Minibinder design against the very short patch repair protein

The target is the bacterial very short patch repair protein.

Target sequence: MQNIRSEGTRPELSIAKELRRRKIYFAKNVKTIIGKPDFVFRRKWVAVFVDSDFWHGHRTRCIMPKSNCGYWEEKIARNKQRDRQVTRTLKKDGWTVIRLWEKDIRRNLEKSIKKITGVL

Starting binder sequence: SLAAQRARMERLVAEVRRLVPSAADIVDRLVEQYAHMAEIVQRNEENGLADDDDEELRSGSKSVSRSDLELLGQHISQYLEQILAEAANQ

None of these binders has been made or tested, and all structures and effects on binding are predictions.

Round 1, R29M/V31M, is expected to leave affinity essentially unchanged. Methionine takes over the arginine's packing on target I63, suggesting that this contact needs no charge. Position 31 loses its hold on target I4 at no apparent net cost. The starting binder remains the working design.

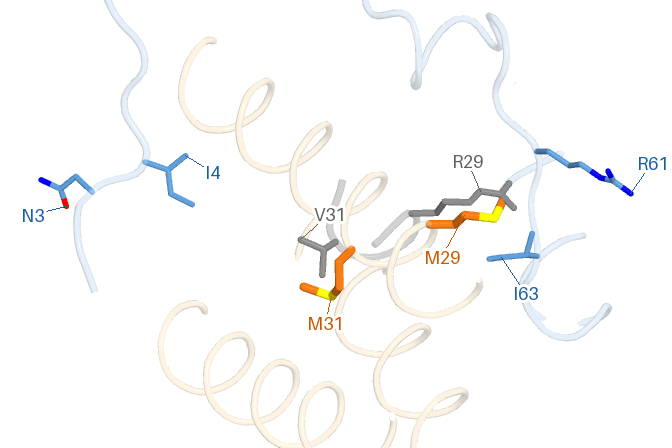
R29M/V31M near target I4 and I63, with old side chains gray, new ones orange and target residues blue. The close-ups each come from a single predicted structure, whose polar contacts are dashed; the description keeps to bonds found in a majority of the models.

In round 2, R58Q/H75T is expected to reduce affinity and is dropped. Q58 still lies against target K36. The shorter T75 keeps target M64 and N68 but loses the histidine's packing and hydrogen bond with target W72, the likelier source of the decline.

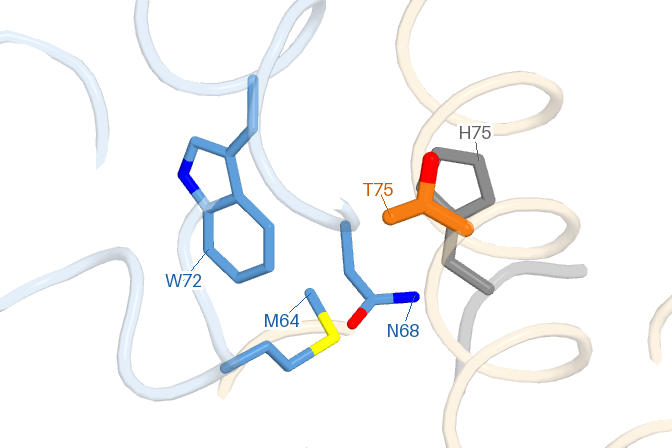
H75T with target M64, N68 and W72.

E46S/D52E/D68Q, in round 3, makes little difference to predicted affinity and is not kept. S46 gives up a salt bridge to target R10, and Q68 trades one to target K75 for packing on K75 and W72. Position 52 has no lasting contact either way. Both bridges appear dispensable here.

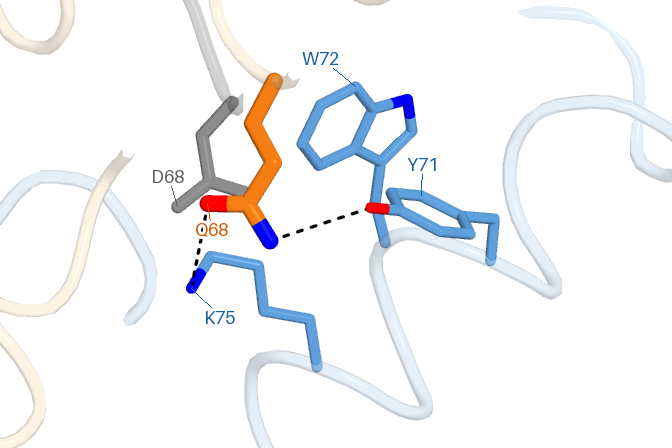
D68Q with target Y71, W72 and K75.

Round 4 brings I40N/G48Y, and expected affinity holds level. Position 40 only grazes the target with either side chain. In the binder's loop, Y48 packs on target K31 in place of the glycine's backbone hydrogen bond, apparently an even exchange. The working design stands.

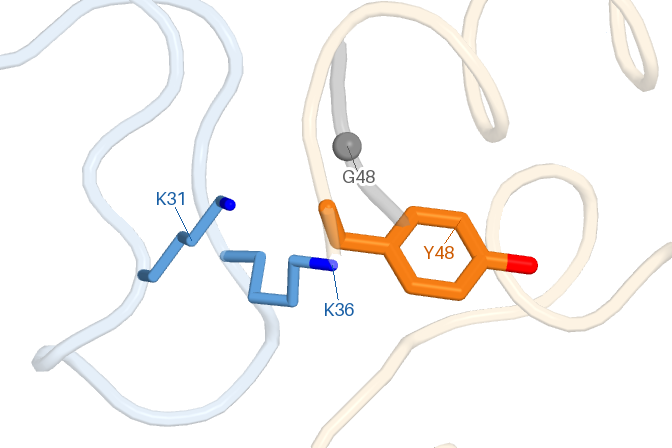
G48Y with target K31 and K36.

For E10L/D54E/G60N in round 5, no real change in affinity is expected, and the mutations are left behind. Position 10 moves from target I4 to M1. Binder E56 takes over position 54's salt bridge to target K36, while the backbone hydrogen bond at position 60 switches from target D83 to R82. The loop seems able to swap partners.

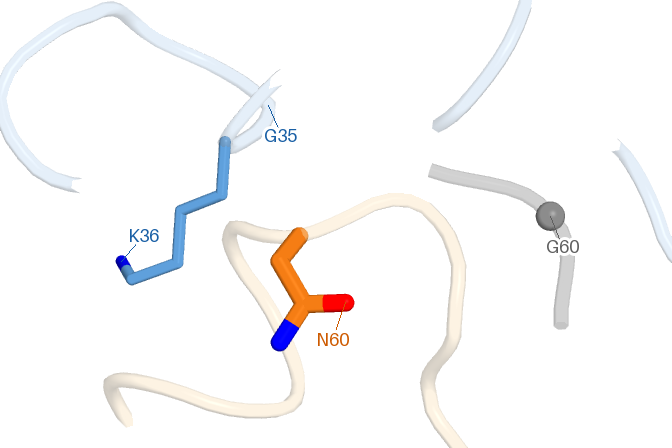
G60N with target G35 and K36, the old binder overlaid on the new pose.

Round 6, E39P/L72G, is expected to reduce affinity sharply and is discarded. No reliable pose emerges, so there are no new contacts to read. Proline may disrupt the binder's second helix, while glycine removes the side chain that lay on target W72 and may loosen the third. Either could be responsible.

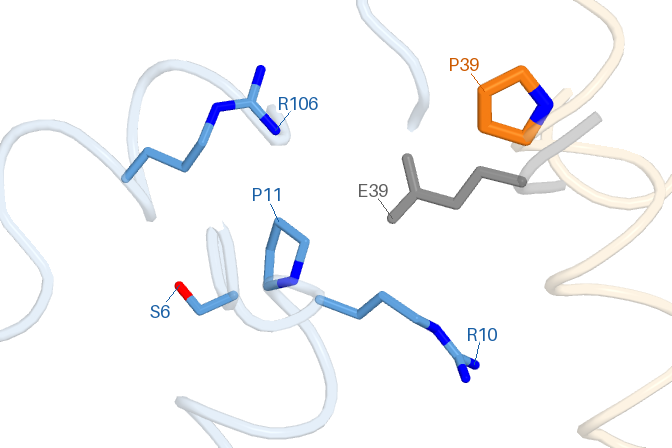
E39P with target S6, R10 and R106.

Lower affinity is expected from L30Y/E46L/L72T in round 7, which is also dropped. Y30 stays on target I63 and M64 and adds a hydrogen bond to the I63 backbone. L46 loses the bridge to target R10, a loss tolerated in round 3. T72 still meets target W72, but a small polar residue may cover that ring poorly.

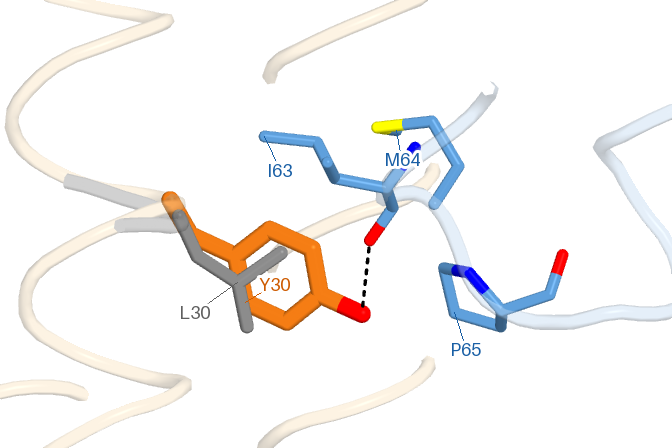
L30Y with target I63, M64 and P65.

Round 8 pairs R29M/G48D, with about the same expected affinity. M29 again packs on target I63, and D48 preserves the hydrogen bond to target K31, which uses the backbone and so need not depend on the side chain. Neither mutation is kept.

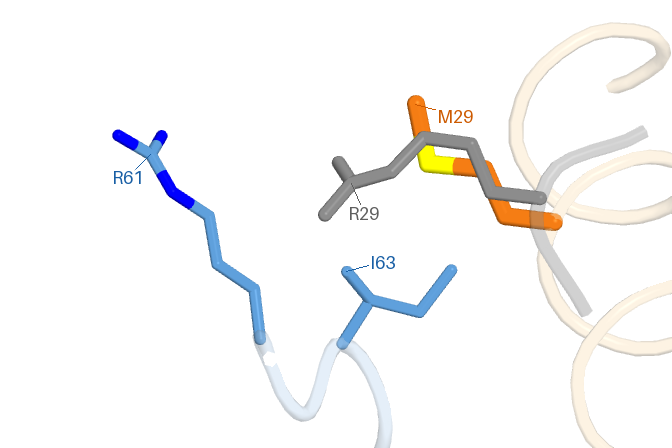
R29M with target R61 and I63.

In round 9, A35R/L72F is expected to enhance affinity and becomes the working design. On the second helix, R35 reaches target I4, which alanine only brushed. On the third, F72 retains target W72 and adds M64. A large nonpolar ring plausibly suits this greasy patch, consistent with the glycine and threonine results, although R35 may share the credit.

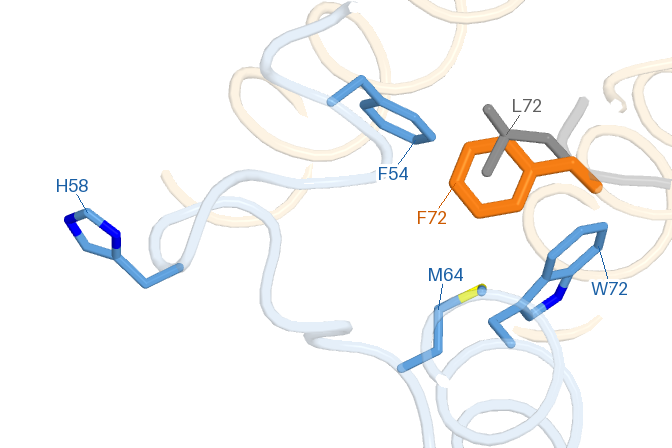
L72F with target F54, M64 and W72.

S61G/L71R, round 10, is expected to have little effect on affinity and is not adopted. G61 loses the serine's packing on target D51. R71 keeps the leucine's contacts with target Y71 and W72 and adds a hydrogen bond to Y71, so the small changes may cancel.

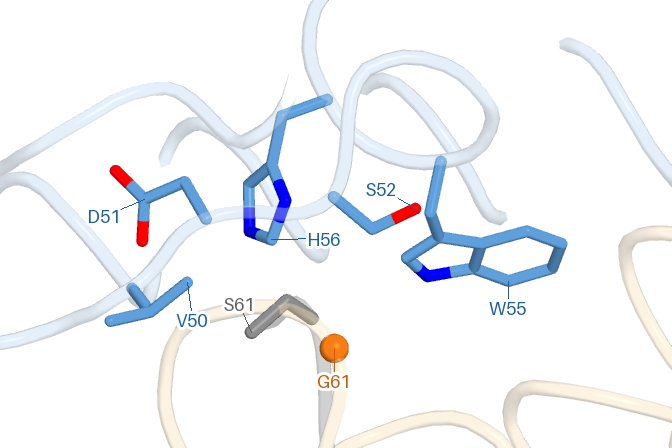
S61G with target V50, D51 and S52.

Round 11 introduces E39L/I40Q/I76S, which is expected to reduce affinity and is set aside. In the working design, E39 packs on target S6 and I40 on target S52 and F54; their replacements make only glancing contact. Binder R43 also loses its salt bridge to target E102. Position 76 stays marginal, so a looser fit along the second helix may explain the decline.

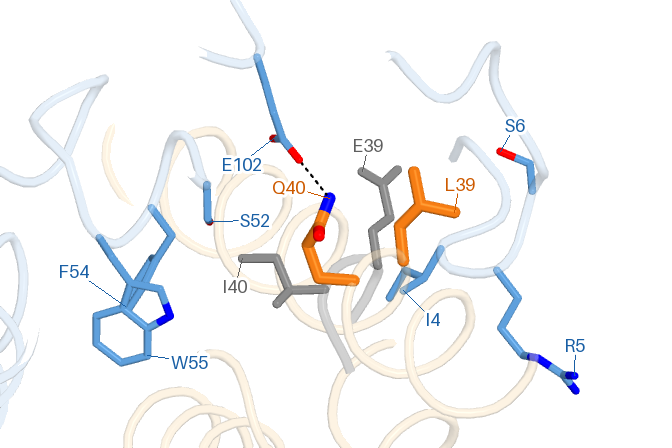
I40Q and E39L with target S6, S52, F54 and E102.

With Q5N/K62R/V64P in round 12, affinity is expected to rise, and all three mutations enter the working design. K62 had a salt bridge to target D38. R62 bridges both D38 and D51, packs on target F49 and H56, and hydrogen bonds to H56 and the backbone of target V50. Arginine's broad, flat head probably suits this acidic and aromatic site. P64 stays on target W55 and may stiffen the loop, while position 5 remains out of contact. The pose shifts, bringing binder Q33 onto target I63 and binder L30 onto target P65. No mutation's share is isolated.

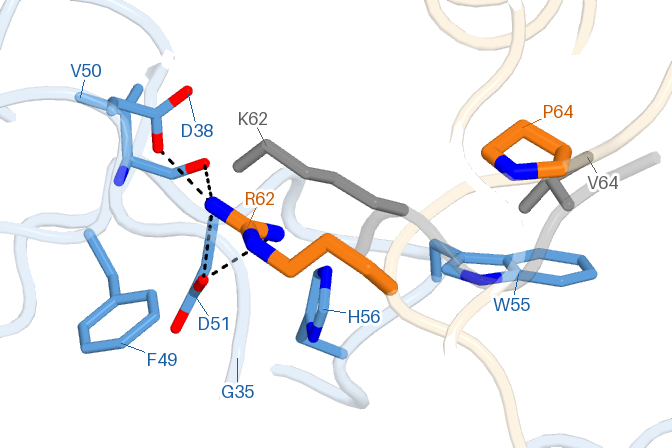
K62R/V64P with target D38, F49, D51, W55 and H56.

N47D/L57E/S63G is expected to reduce affinity in round 13 and goes no further. L57 now packs on target R82 and Q85, and glutamate loses both despite the arginine's positive charge, suggesting that nonpolar bulk matters more there. D47 gains a salt bridge to target R10 but sits near the like-charged target E12. Position 63 remains peripheral.

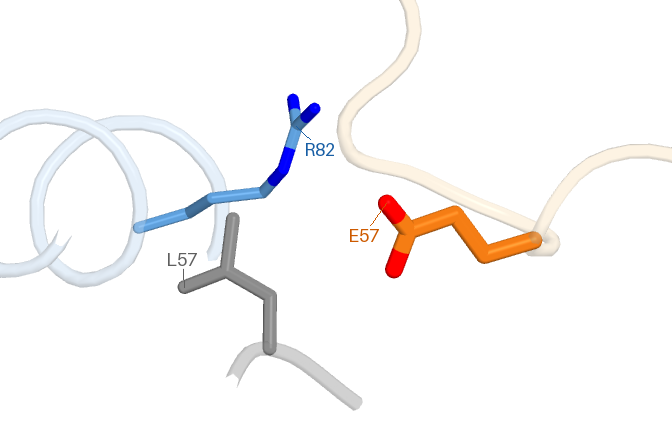
L57E with target R82, the old binder overlaid on the new pose.

Round 14, R29M/E46R/A50L, lowers expected affinity and is not carried forward. In this pose R29 hydrogen bonds to the backbone of target T60, which methionine cannot do, and binder Q33 comes away from target I63. R46 places a positive charge beside target R10. These costs seem to outweigh a new backbone hydrogen bond from L50 to target K36.

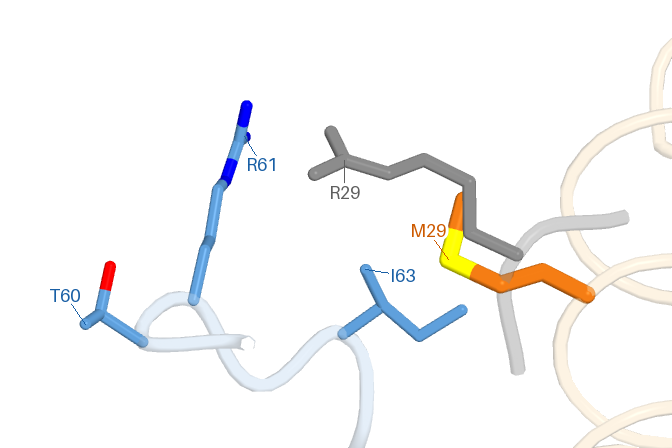
R29M with target T60, R61 and I63.

For R29E/E56H in round 15, a large fall in affinity is expected, and the pair is discarded. E29 packs on target I63 without the hydrogen bond to target T60, and position 56 has no stable contact before or after. The pose shifts, separating binder Q33 from target I63 and binder L30 from target P65, which may matter more than the local change.

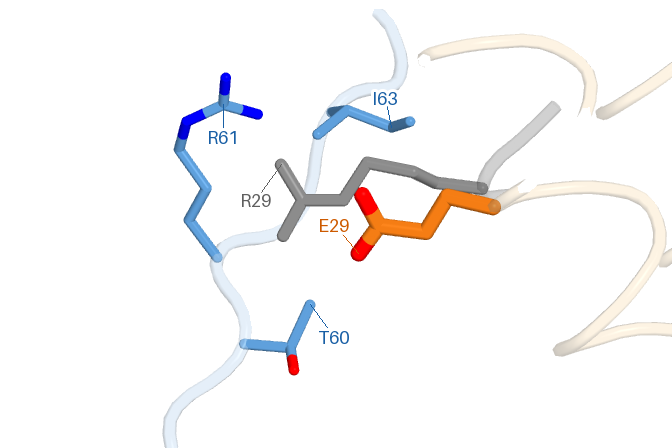
R29E with target T60, R61 and I63.

Round 16 tries Q42A/D54Y, which is expected to reduce affinity greatly and is dropped. Y54 exchanges a salt bridge to target R82 for packing on target K36 and hydrogen bonds to the G35 and K36 backbone. Position 42 loses only a faint contact with target R5. These changes hardly explain so large a fall, but binder Q33 and L30 again lose target I63 and P65, respectively.

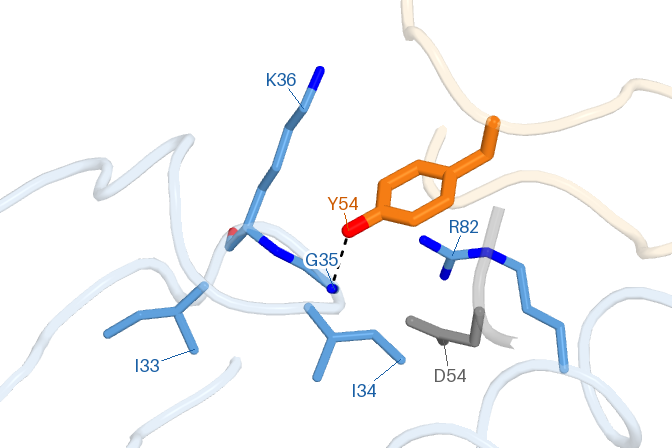
D54Y with target G35, K36 and R82, the old binder overlaid on the new pose.

Much weaker affinity is expected for Q33S/P64F/F72H in round 17, so the working design stays. S33 keeps target F54 but no longer reaches I63. The more polar H72 leaves target F54 and P65, lying instead on W55 and W72. Bulky F64 spreads from target W55 onto W72 and K75, and the pose shifts. Any of the three could upset the fit around these aromatic residues.

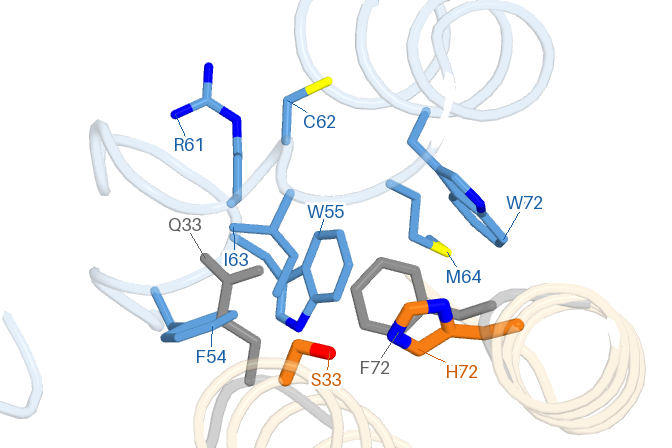
F72H and Q33S with target F54, W55, I63 and W72.

In round 18, R17F/E81Q is expected to enhance affinity and is adopted. F17, on the first helix, packs on target M1 where arginine had no lasting contact, plausibly adding nonpolar surface. Position 81 stays off the target, though an indirect effect is possible. The gain comes despite loss of the salt bridge between binder D54 and target R82.

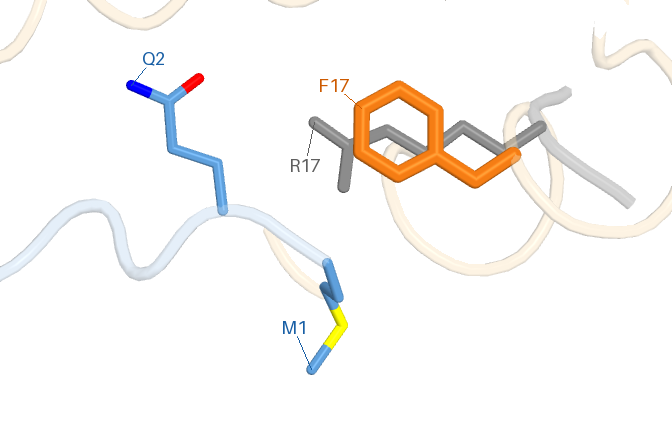
R17F with target M1 and Q2.

This working design is the best overall, carrying Q5N/R17F/A35R/K62R/V64P/L72F/E81Q. Its modelled interface is confident, and its expected affinity is far above that of the starting binder.

Final binder sequence: SLAANRARMERLVAEVFRLVPSAADIVDRLVEQYRHMAEIVQRNEENGLADDDDEELRSGSRSPSRSDLELFGQHISQYLQQILAEAANQ

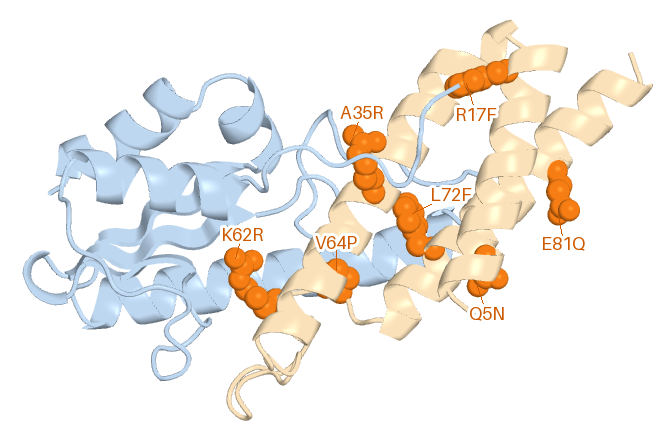
The final complex, with the target pale blue, the binder pale orange and side chains that differ from the start as orange spheres.

The predictions favor a binder that covers the target's hydrophobic patch of F54, W55, I63, M64, P65 and W72. That means a large nonpolar ring at binder position 72, supported by L30, M37, P64 and Y79, with Q33 hydrogen bonding to the target I63 backbone and H75 to target W72. In the loop, they favor arginine at 62 for target D38 and D51, and leucine at 57 against target R82 and Q85. At the target's N-terminus, binder F17 covers M1 and R35 reaches I4. Because mutations were always combined, these individual preferences are inferences.

The predictions disfavor small or polar residues at binder position 72, shorter side chains at 33 and 75, proline within the second helix, and charges placed beside like charges near target R10 and E12. Once the loop carries R62 and P64, they also favor keeping R29 and avoiding changes that pull the second helix off target I63 and P65. The salt bridges from binder positions 46, 54 and 68 appear less important than that packing.